# Tuning a minibinder against a quinate/shikimate dehydrogenase-type protein

The target was a Tepidimicrobiaceae protein containing a quinate/shikimate 5-dehydrogenase/glutamyl-tRNA reductase domain, and the sequence may cover only one domain. Its site combined helix faces with neighbouring strands and loops, and the binder was a 68-residue, three-helix design. All structures and binding changes here were predicted by a computational model, not measured.

Target sequence: MKDRNILVLGAGGVANAISISVATEGAKKIFICNRTVSKAERLADKIGRFFPNVLVEFRSLALEGVPKDEIDMVINCTSIGMYPDTDKSPIDFTGFPKKLVVYDTIYKPQKTKFMKLAEKKGYHIIGGLSMLINQALYSQKIWSEKESFNVFKNFEKIRRILKKYVE

Starting binder: SYSDEDDEEFADLMYMALLFTAVFVIAARLAGGGGDDDDFDDFFDDENDSNFKLMVERVREFARRRRA

Backbone model:
């Protein structure tokens, strides 16, 4: 994540958590883009206060004013494209560079319209959230070894929250 | 598919994706105050930013432990 420019789509709970992680890992710049621009502004303000060395900006979901050719990674933290509205995508990738990493936090459907559009462009797509969670639990050095009950309990709570994105 | 340089970059991004997953697990622990999953979208909208601050502290601690 170091020295990279990150585009975060959304400003809800997932976007808050993802933006904190991205800022903690040393992102150079974060653009927060949301349909309700005031929510993107509030998240950007919070990130800027806690991470003063990270450049944070906010925009609408139309991406007006976003320097797309400078973006290294796009993360969808919205519910746009989640079942049953699977024909929707938060963006169409017009104007993005040849090399881009794309991550969609939606996992129902398993391949969203957002991911299909990225695939057509030949972008690198990080897999579904449930697969990444399983890999984290398998690889665990911190969570399951010493706090196994808490990890399992919290994992089931996470799954319950995510059911709203799948159902 | 990507070149060998892209394979190294992909491995780095997979580690980042795993960290995002760990952060997401932490976020769900913090969202559990209401008992229902519907509260997560509003979890960080409290006036004191107290839940946001707690998340920052937890993510920073996680990052420190991973690098140690």
């Amino acid at each position: 994540m170091k020295d990279r420019n990150i585009l975060v789509l959304g400003a809800g709970g997932v976007a808050n958590a993802i933006s904190i992680s991205v800022a903690t890992e040393g992102a150079k710049k974060i653009f927060i883009c949301n349909r309700t621009v005031s929510k993107a502004e509030r998240l950007a303000d919070k990130i800027g206060r806690f991470f003063p060395n990270v450049l944070v900006e906010f925009r609408s979901l139309a991406l007006e004013g976003v320097p797309k050719d400078e973006i290294d990674m796009v993360i969808n933290c919205t519910s746009i494209g989640m079942y049953p509205d699977t024909d929707k995508s938060p963006i169409d990738f017009t104007g993005f560079p040849k090399k881009l990493v794309v991550y969609d936090t939606i996992y129902k459907p398993q391949k969203t319209k957002f991911m299909k559009l990225a695939e057509k462009k030949g972008y690198h797509i990080i897999g579904g959230l449930s697969m990444l969670i399983n890999q984290a639990l398998y690889s665990q050095k911190i969570w399951s070894e010493k706090e196994s009950f808490n990890v399992f309990k919290n994992f089931e709570k996470i799954r319950r929250i995510l059911k709203k994105y799948v159902e | 598919s990507y070149s060998d340089e892209d394979d190294e970059e992909f491995a780095d991004l997979m580690y980042m994706a795993l960290l995002f997953t760990a952060v997401f697990v932490i976020a769900a622990r913090l969202a559990g105050g209401g008992g229902d999953d519907d509260d997560f979208d509003d979890f960080f909208d409290d006036e004191n930013d107290s839940n946001f601050k707690l998340m920052v502290e937890r993510v920073r601690e996680f990052a420190r432990r991973r690098r140690a």

Substitutions were always in the binder, and each mutant was compared with the working design, the best so far.

## Asp45Lys, Phe52Leu, Arg67His

With lysine in place of Asp45, leucine in place of Phe52 and histidine in place of Arg67, computed binding went down. Phe52, on helix 3, had nestled among target Asn16, Ile20, Lys46, Ile47 and Phe50, while Arg67 paired with target Glu25 and loop residue Asp45 grazed target Arg42. The mutant could not be placed reliably, leaving the cause open.

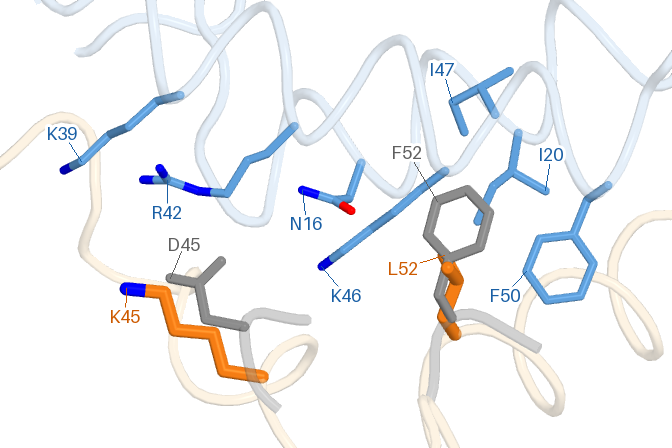
Phe52Leu and Asp45Lys near target Ile20, Arg42 and Phe50, with old side chains gray, new ones orange and target residues blue. Only one of the repeated predictions is pictured each time, with dashes for its possible hydrogen bonds; the description keeps to bonds found in a majority of the models.

## Met55Trp

Tryptophan in place of Met55 left computed binding about level. The larger helix 3 side chain kept target Ile20 and reached target Val151, but the binder shifted and its Phe20 left target Ser21. Methionine stayed.

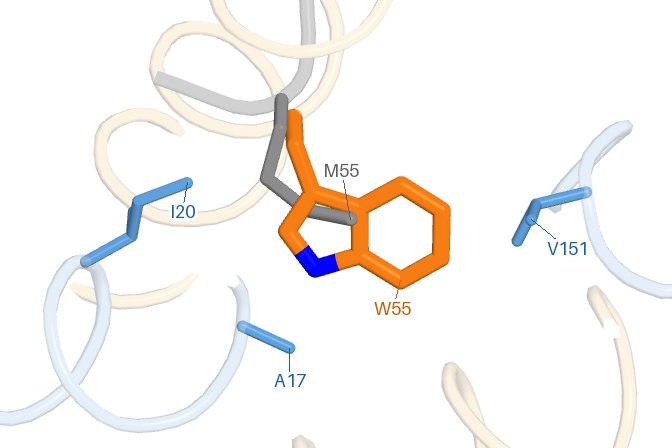
Met55Trp with target Ala17, Ile20 and Val151.

## Asp38Leu, Phe52Ala, Arg66Val

Leucine in place of Asp38, alanine in place of Phe52 and valine in place of Arg66 underperformed badly in silico. No trustworthy complex emerged. Asp38 had no regular partner, so the missing Phe52 ring or Arg66's salt bridge to target Glu25 seemed likelier causes.

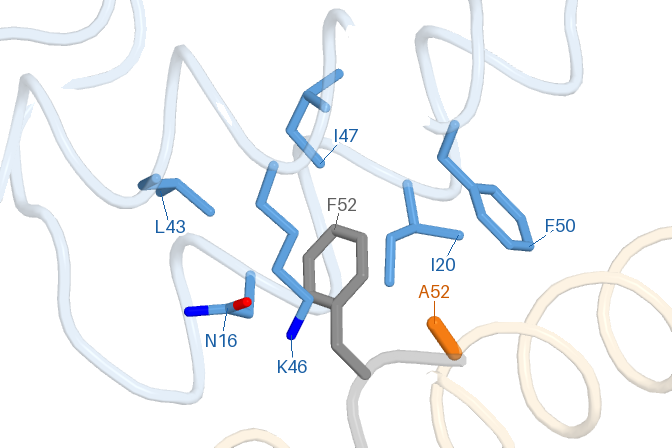
Phe52Ala with target Ile20, Ile47 and Phe50.

## Arg66Leu

Leucine in place of Arg66 raised computed binding, and this became the working design. Late in helix 3, the salt bridge to target Glu25 gave way to packing against target Phe155 and Ile158. The binder resettled, bringing its Leu18 onto target Ile158 and its Phe24 onto target Ile18. Burying nonpolar surface apparently outweighed the charge pair.

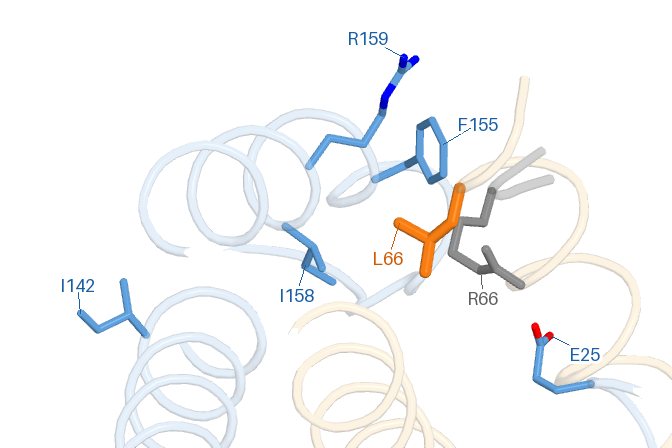
Arg66Leu with target Glu25, Phe155 and Ile158.

## Ser1Asn, Ala17Ile, Ala68Gln

Asparagine in place of Ser1, isoleucine in place of Ala17 and glutamine in place of Ala68 proved inferior by the score. Position 1 remained free, and position 68 lost its backbone hydrogen bond to target Arg159. On helix 1, Ile17 pressed against target Ile126, which alanine had only brushed. The binder moved, undoing the recent Leu18 and Phe24 contacts, perhaps through crowding.

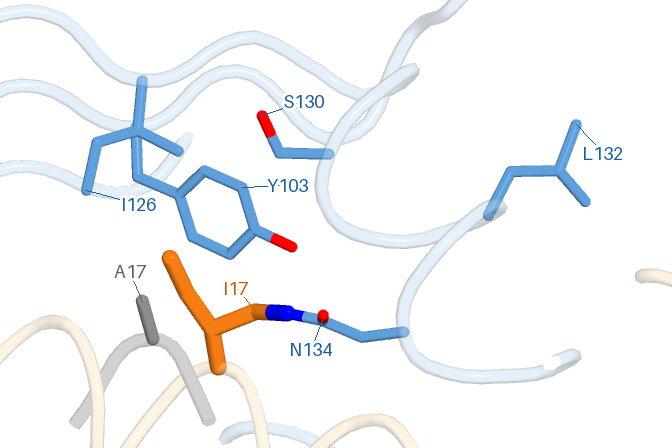
Ala17Ile with target Tyr103, Ile126 and Leu132.

## Gly34Leu, Phe44Gln, Arg65Leu

Leucine in place of Gly34, glutamine in place of Phe44 and leucine in place of Arg65 made the design less likely to bind, by the model. On helix 2, Gln44 abandoned the ring's seat on target Gly13, Asn16 and Ala17. Leu65 retained little of arginine's packing on target Phe152 and Phe155, and Leu34 only skimmed the surface. Either packing loss could have mattered.

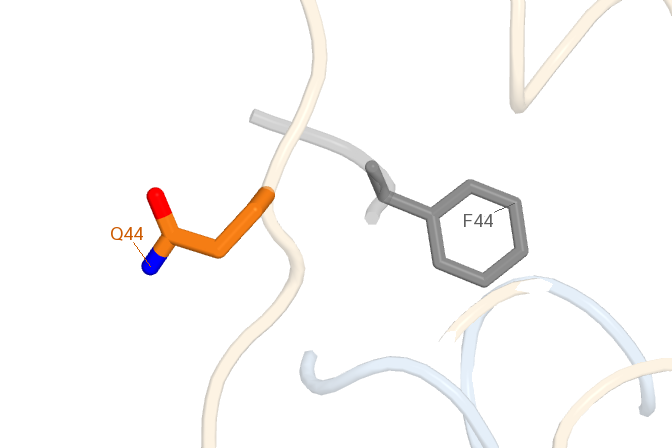
Phe44Gln, old binder overlaid on the new pose, with no target residue near enough to draw.

## Met16Arg, Thr21Trp, Leu66Val

Computed binding fell with arginine in place of Met16, tryptophan in place of Thr21 and valine in place of Leu66. Trp21 added target Tyr103 and Thr105 to its contacts, but Arg16 lost target Met1 and scarcely reached target Glu25. Val66, perhaps too short, left target Phe155 and Ile158.

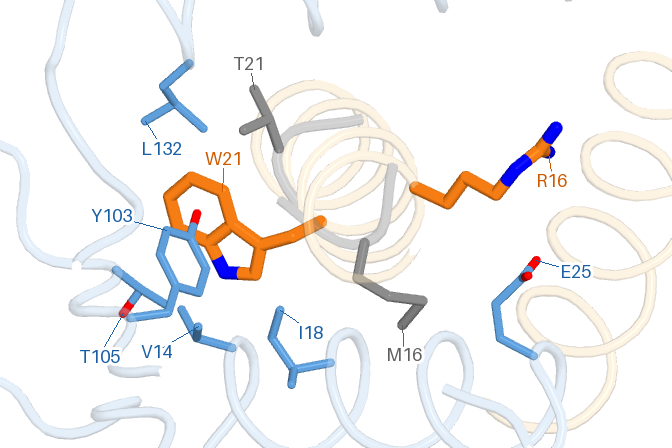
Thr21Trp and Met16Arg, old binder overlaid, with target Glu25, Tyr103 and Leu132.

## Ala68Gln

Alone, glutamine in place of Ala68 scored about even and was not kept. The terminal hydrogen bond to target Arg159 vanished again, so it looked dispensable. That pointed to Asn1 or, more plausibly, Ile17 in the earlier mutant containing Gln68.

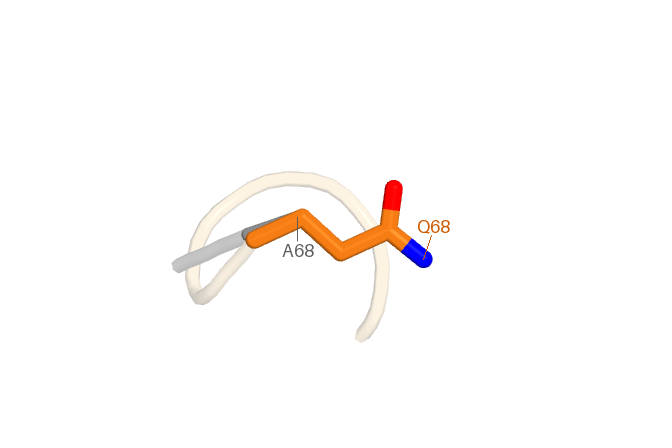
Ala68Gln, with no target residue near enough to draw.

## Phe44Leu

Leucine in place of Phe44 underperformed in silico. It held target Gly13 and Asn16 and made a backbone hydrogen bond to target Lys46, but lost target Ala17 as the binder shifted. A flat ring probably covered this surface of mostly small residues better than a branched chain.

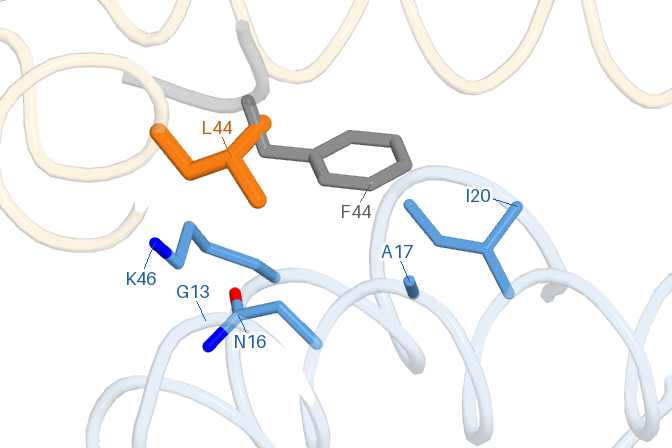
Phe44Leu with target Gly13, Asn16, Ala17 and Lys46.

## Asp12Glu, Thr21His

Glutamate in place of Asp12 and histidine in place of Thr21 were together superior by the score, and both were carried forward. Glu12, a methylene longer, formed a salt bridge with target Arg4 where aspartate had no stable partner. His21 packed against target Leu129 instead of Leu132, and binder Glu9 gained a hydrogen bond to target His124. Neither helix 1 substitution could be credited alone.

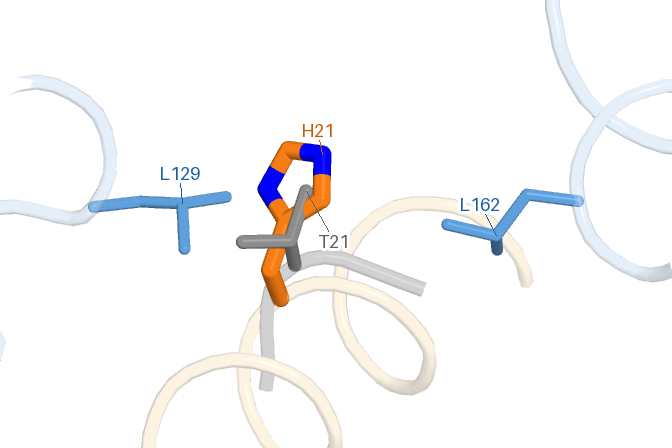
Thr21His, old binder overlaid, with target Leu129 and Leu162.

## Glu9Gln, Asp41Gly, Phe52Ile

Glutamine in place of Glu9, glycine in place of Asp41 and isoleucine in place of Phe52 sent computed binding sharply down. The model found no convincing placement. Besides removing the ring, the mutant altered the side chains that had hydrogen-bonded to target His124 and the backbone of target Gly13, so blame could not be apportioned.

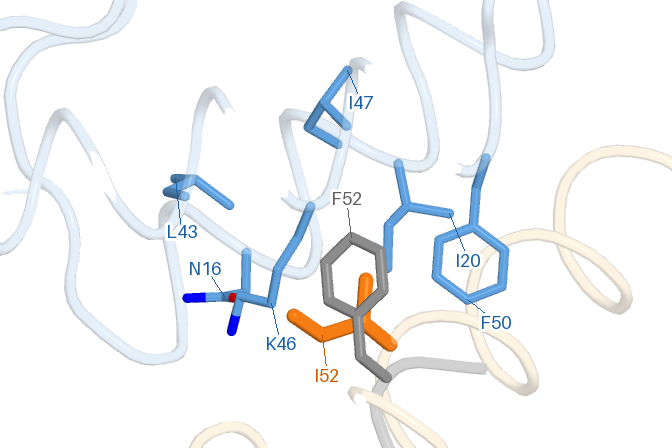
Phe52Ile laid onto the earlier pose, with target Ile20, Ile47 and Phe50.

## Leu19Asn

Asparagine in place of Leu19 made no real difference by the score. Leucine, on helix 1, had leaned on target Glu25, whereas asparagine only grazed it and target Ser21. That packing seemed to contribute little, though leucine was retained.

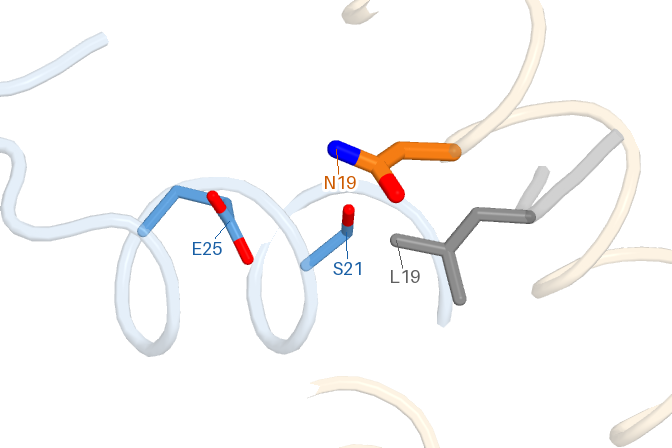
Leu19Asn with target Ser21 and Glu25.

## Phe44Leu with Glu12 and His21 present

On this background, leucine in place of Phe44 was far inferior by the score. It again touched target Gly13 and Asn16, but the binder moved, and its Asp7 and Phe10 lost contacts with target Trp143, Gln135 and Ser139. The ring seemed to help set the whole binder's orientation.

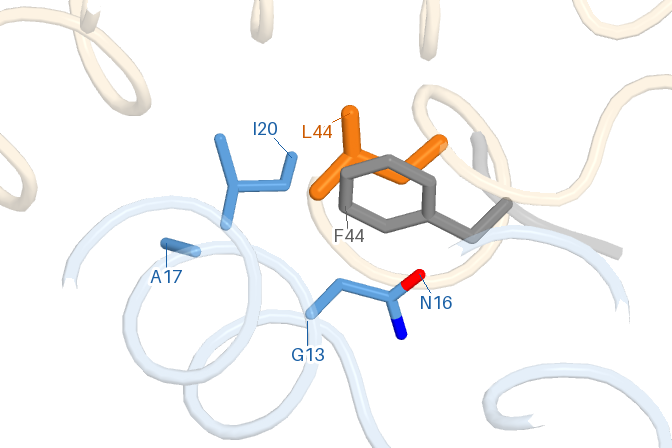
Phe44Leu with target Gly13, Asn16, Ala17 and Ile20.

## Ala22Leu

Leucine in place of Ala22 left the design much less likely to bind, by the model. It kept target Leu162 and added target Ile158, yet further back along helix 1, Glu9 lost its hydrogen bond, Phe10 left target Gln135 and Leu13 left target Ile126. The extra bulk probably kept the helix from seating properly.

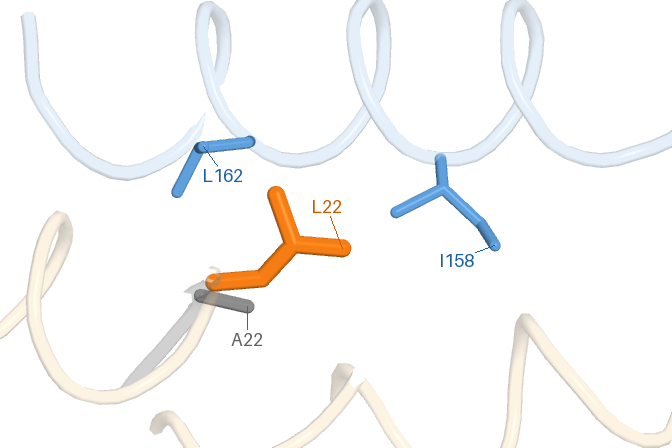
Ala22Leu with target Ile158 and Leu162.

## Phe10Tyr

With tyrosine in place of Phe10, computed binding hardly moved. This helix 1 ring stayed on target Trp143 but left target Gln135 and Ser139, contacts that were apparently minor here. The working design was unchanged.

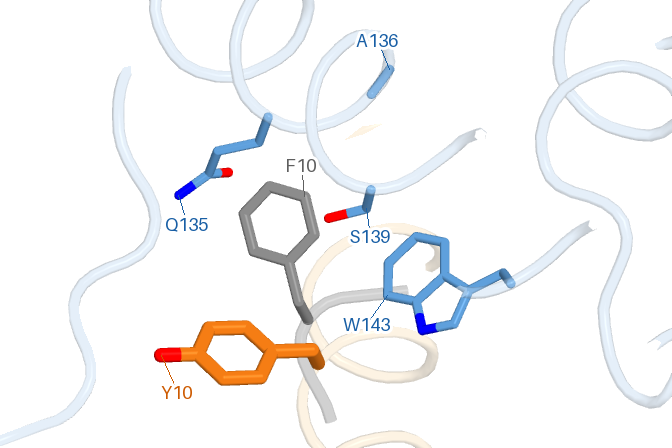
Phe10Tyr with target Gln135, Ser139 and Trp143.

## Tyr2Phe, Met14Gln, Arg67Met

Phenylalanine in place of Tyr2, glutamine in place of Met14 and methionine in place of Arg67 outperformed the working design in silico and replaced it. The contacts did not explain why. None of the new side chains engaged the target consistently, and both Met14's packing on target Leu132, Ala136 and Val151 and Arg67's salt bridge to target Glu25 disappeared.

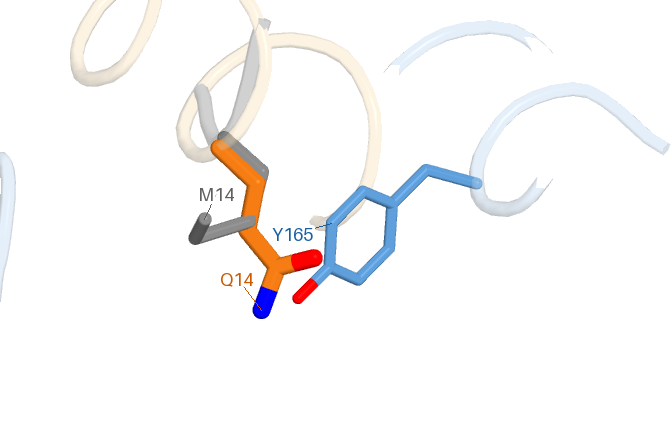
Met14Gln, old binder overlaid, with target Tyr165.

## Val25Phe, Phe52Val, Ala63Pro

Computed binding dropped steeply with phenylalanine in place of Val25, valine in place of Phe52 and proline in place of Ala63. No dependable pose resulted. Val25 and Ala63 had contributed little contact, so suspicion again fell on losing Phe52, although proline could also have disrupted helix 3.

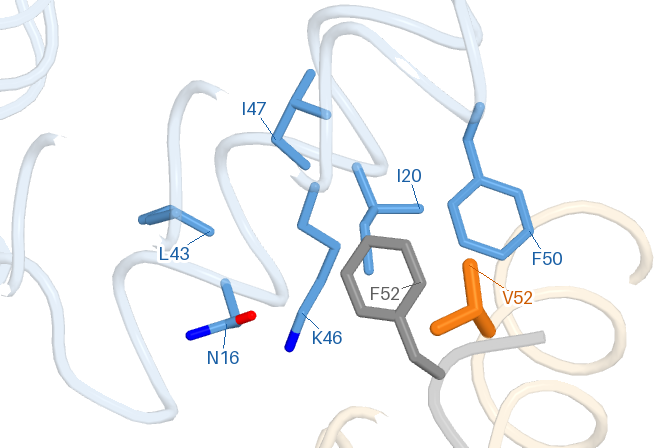
Phe52Val with target Ile20, Ile47 and Phe50.

## Lys53Ala

Alanine in place of Lys53 performed comparably in silico and was not adopted. Both packed against target Phe50 from helix 3, suggesting that lysine's length and charge were unnecessary.

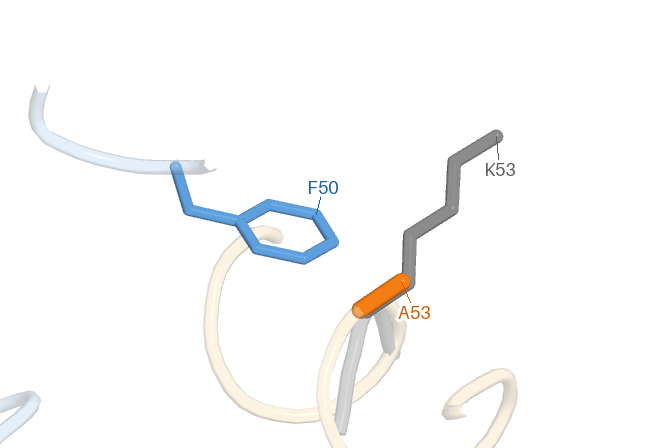
Lys53Ala, old binder overlaid, with target Phe50.

## Phe2Tyr, Ala17Ile

Tyrosine in place of Phe2 and isoleucine in place of Ala17 greatly underperformed in silico. Position 2 stayed clear of the target. Ile17 again met target Ile126 and added a backbone hydrogen bond to target Asn134, but the binder shifted, pulling Glu9 off target His124 and Phe20 off target Met1. Crowding at position 17 fitted both Ile17 mutants, though it was never tested alone.

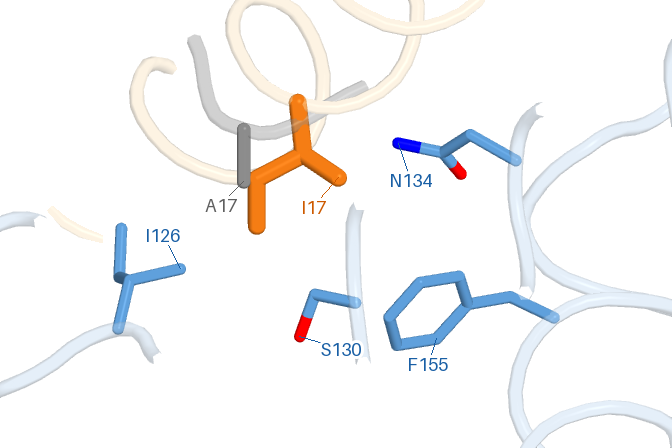
Ala17Ile, old binder overlaid, with target Ile126, Ser130 and Asn134.

## The final design and what this target wants

The best design carried Phe2, Glu12, Gln14, His21, Leu66 and Met67. It was far superior to the start by the score, with a confidently predicted interface.

Final binder: SFSDEDDEEFAELQYMALLFHAVFVIAARLAGGGGDDDDFDDFFDDENDSNFKLMVERVREFARRLMA

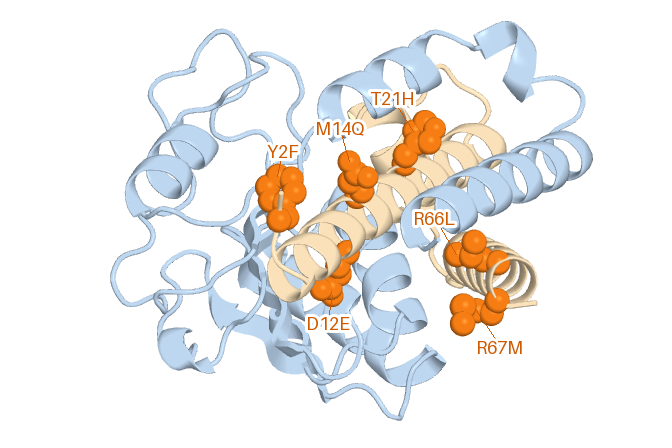
The final complex, target pale blue and binder pale orange, with side chains changed from the start as orange spheres.

The predictions favored an interface built on aromatic rings. Binder Phe44 lay over target Gly13, Asn16 and Ala17, and leucine there lowered computed binding twice. Binder Phe52 sat among target Ile20, Ile47 and Phe50, and every mutant shrinking it lost a reliable pose, although each carried other substitutions. Binder Phe20, against target Ile18, Met73, Ile75 and Tyr103, and Phe24, against target Val14 and Ala17, also packed broadly but were never varied.

At binder position 66 the model preferred leucine to a salt-bridging arginine. It also favored Glu12, reaching target Arg4, together with His21 on target Leu129, and, for unclear reasons, the combination of Phe2, Gln14 and Met67. Positions 10, 19, 53, 55 and 68 tolerated the replacements tried. The predictions argued against giving up the rings at 44 and 52, and against adding bulk at 22 and probably 17, where a new local contact came with lost contacts elsewhere along helix 1.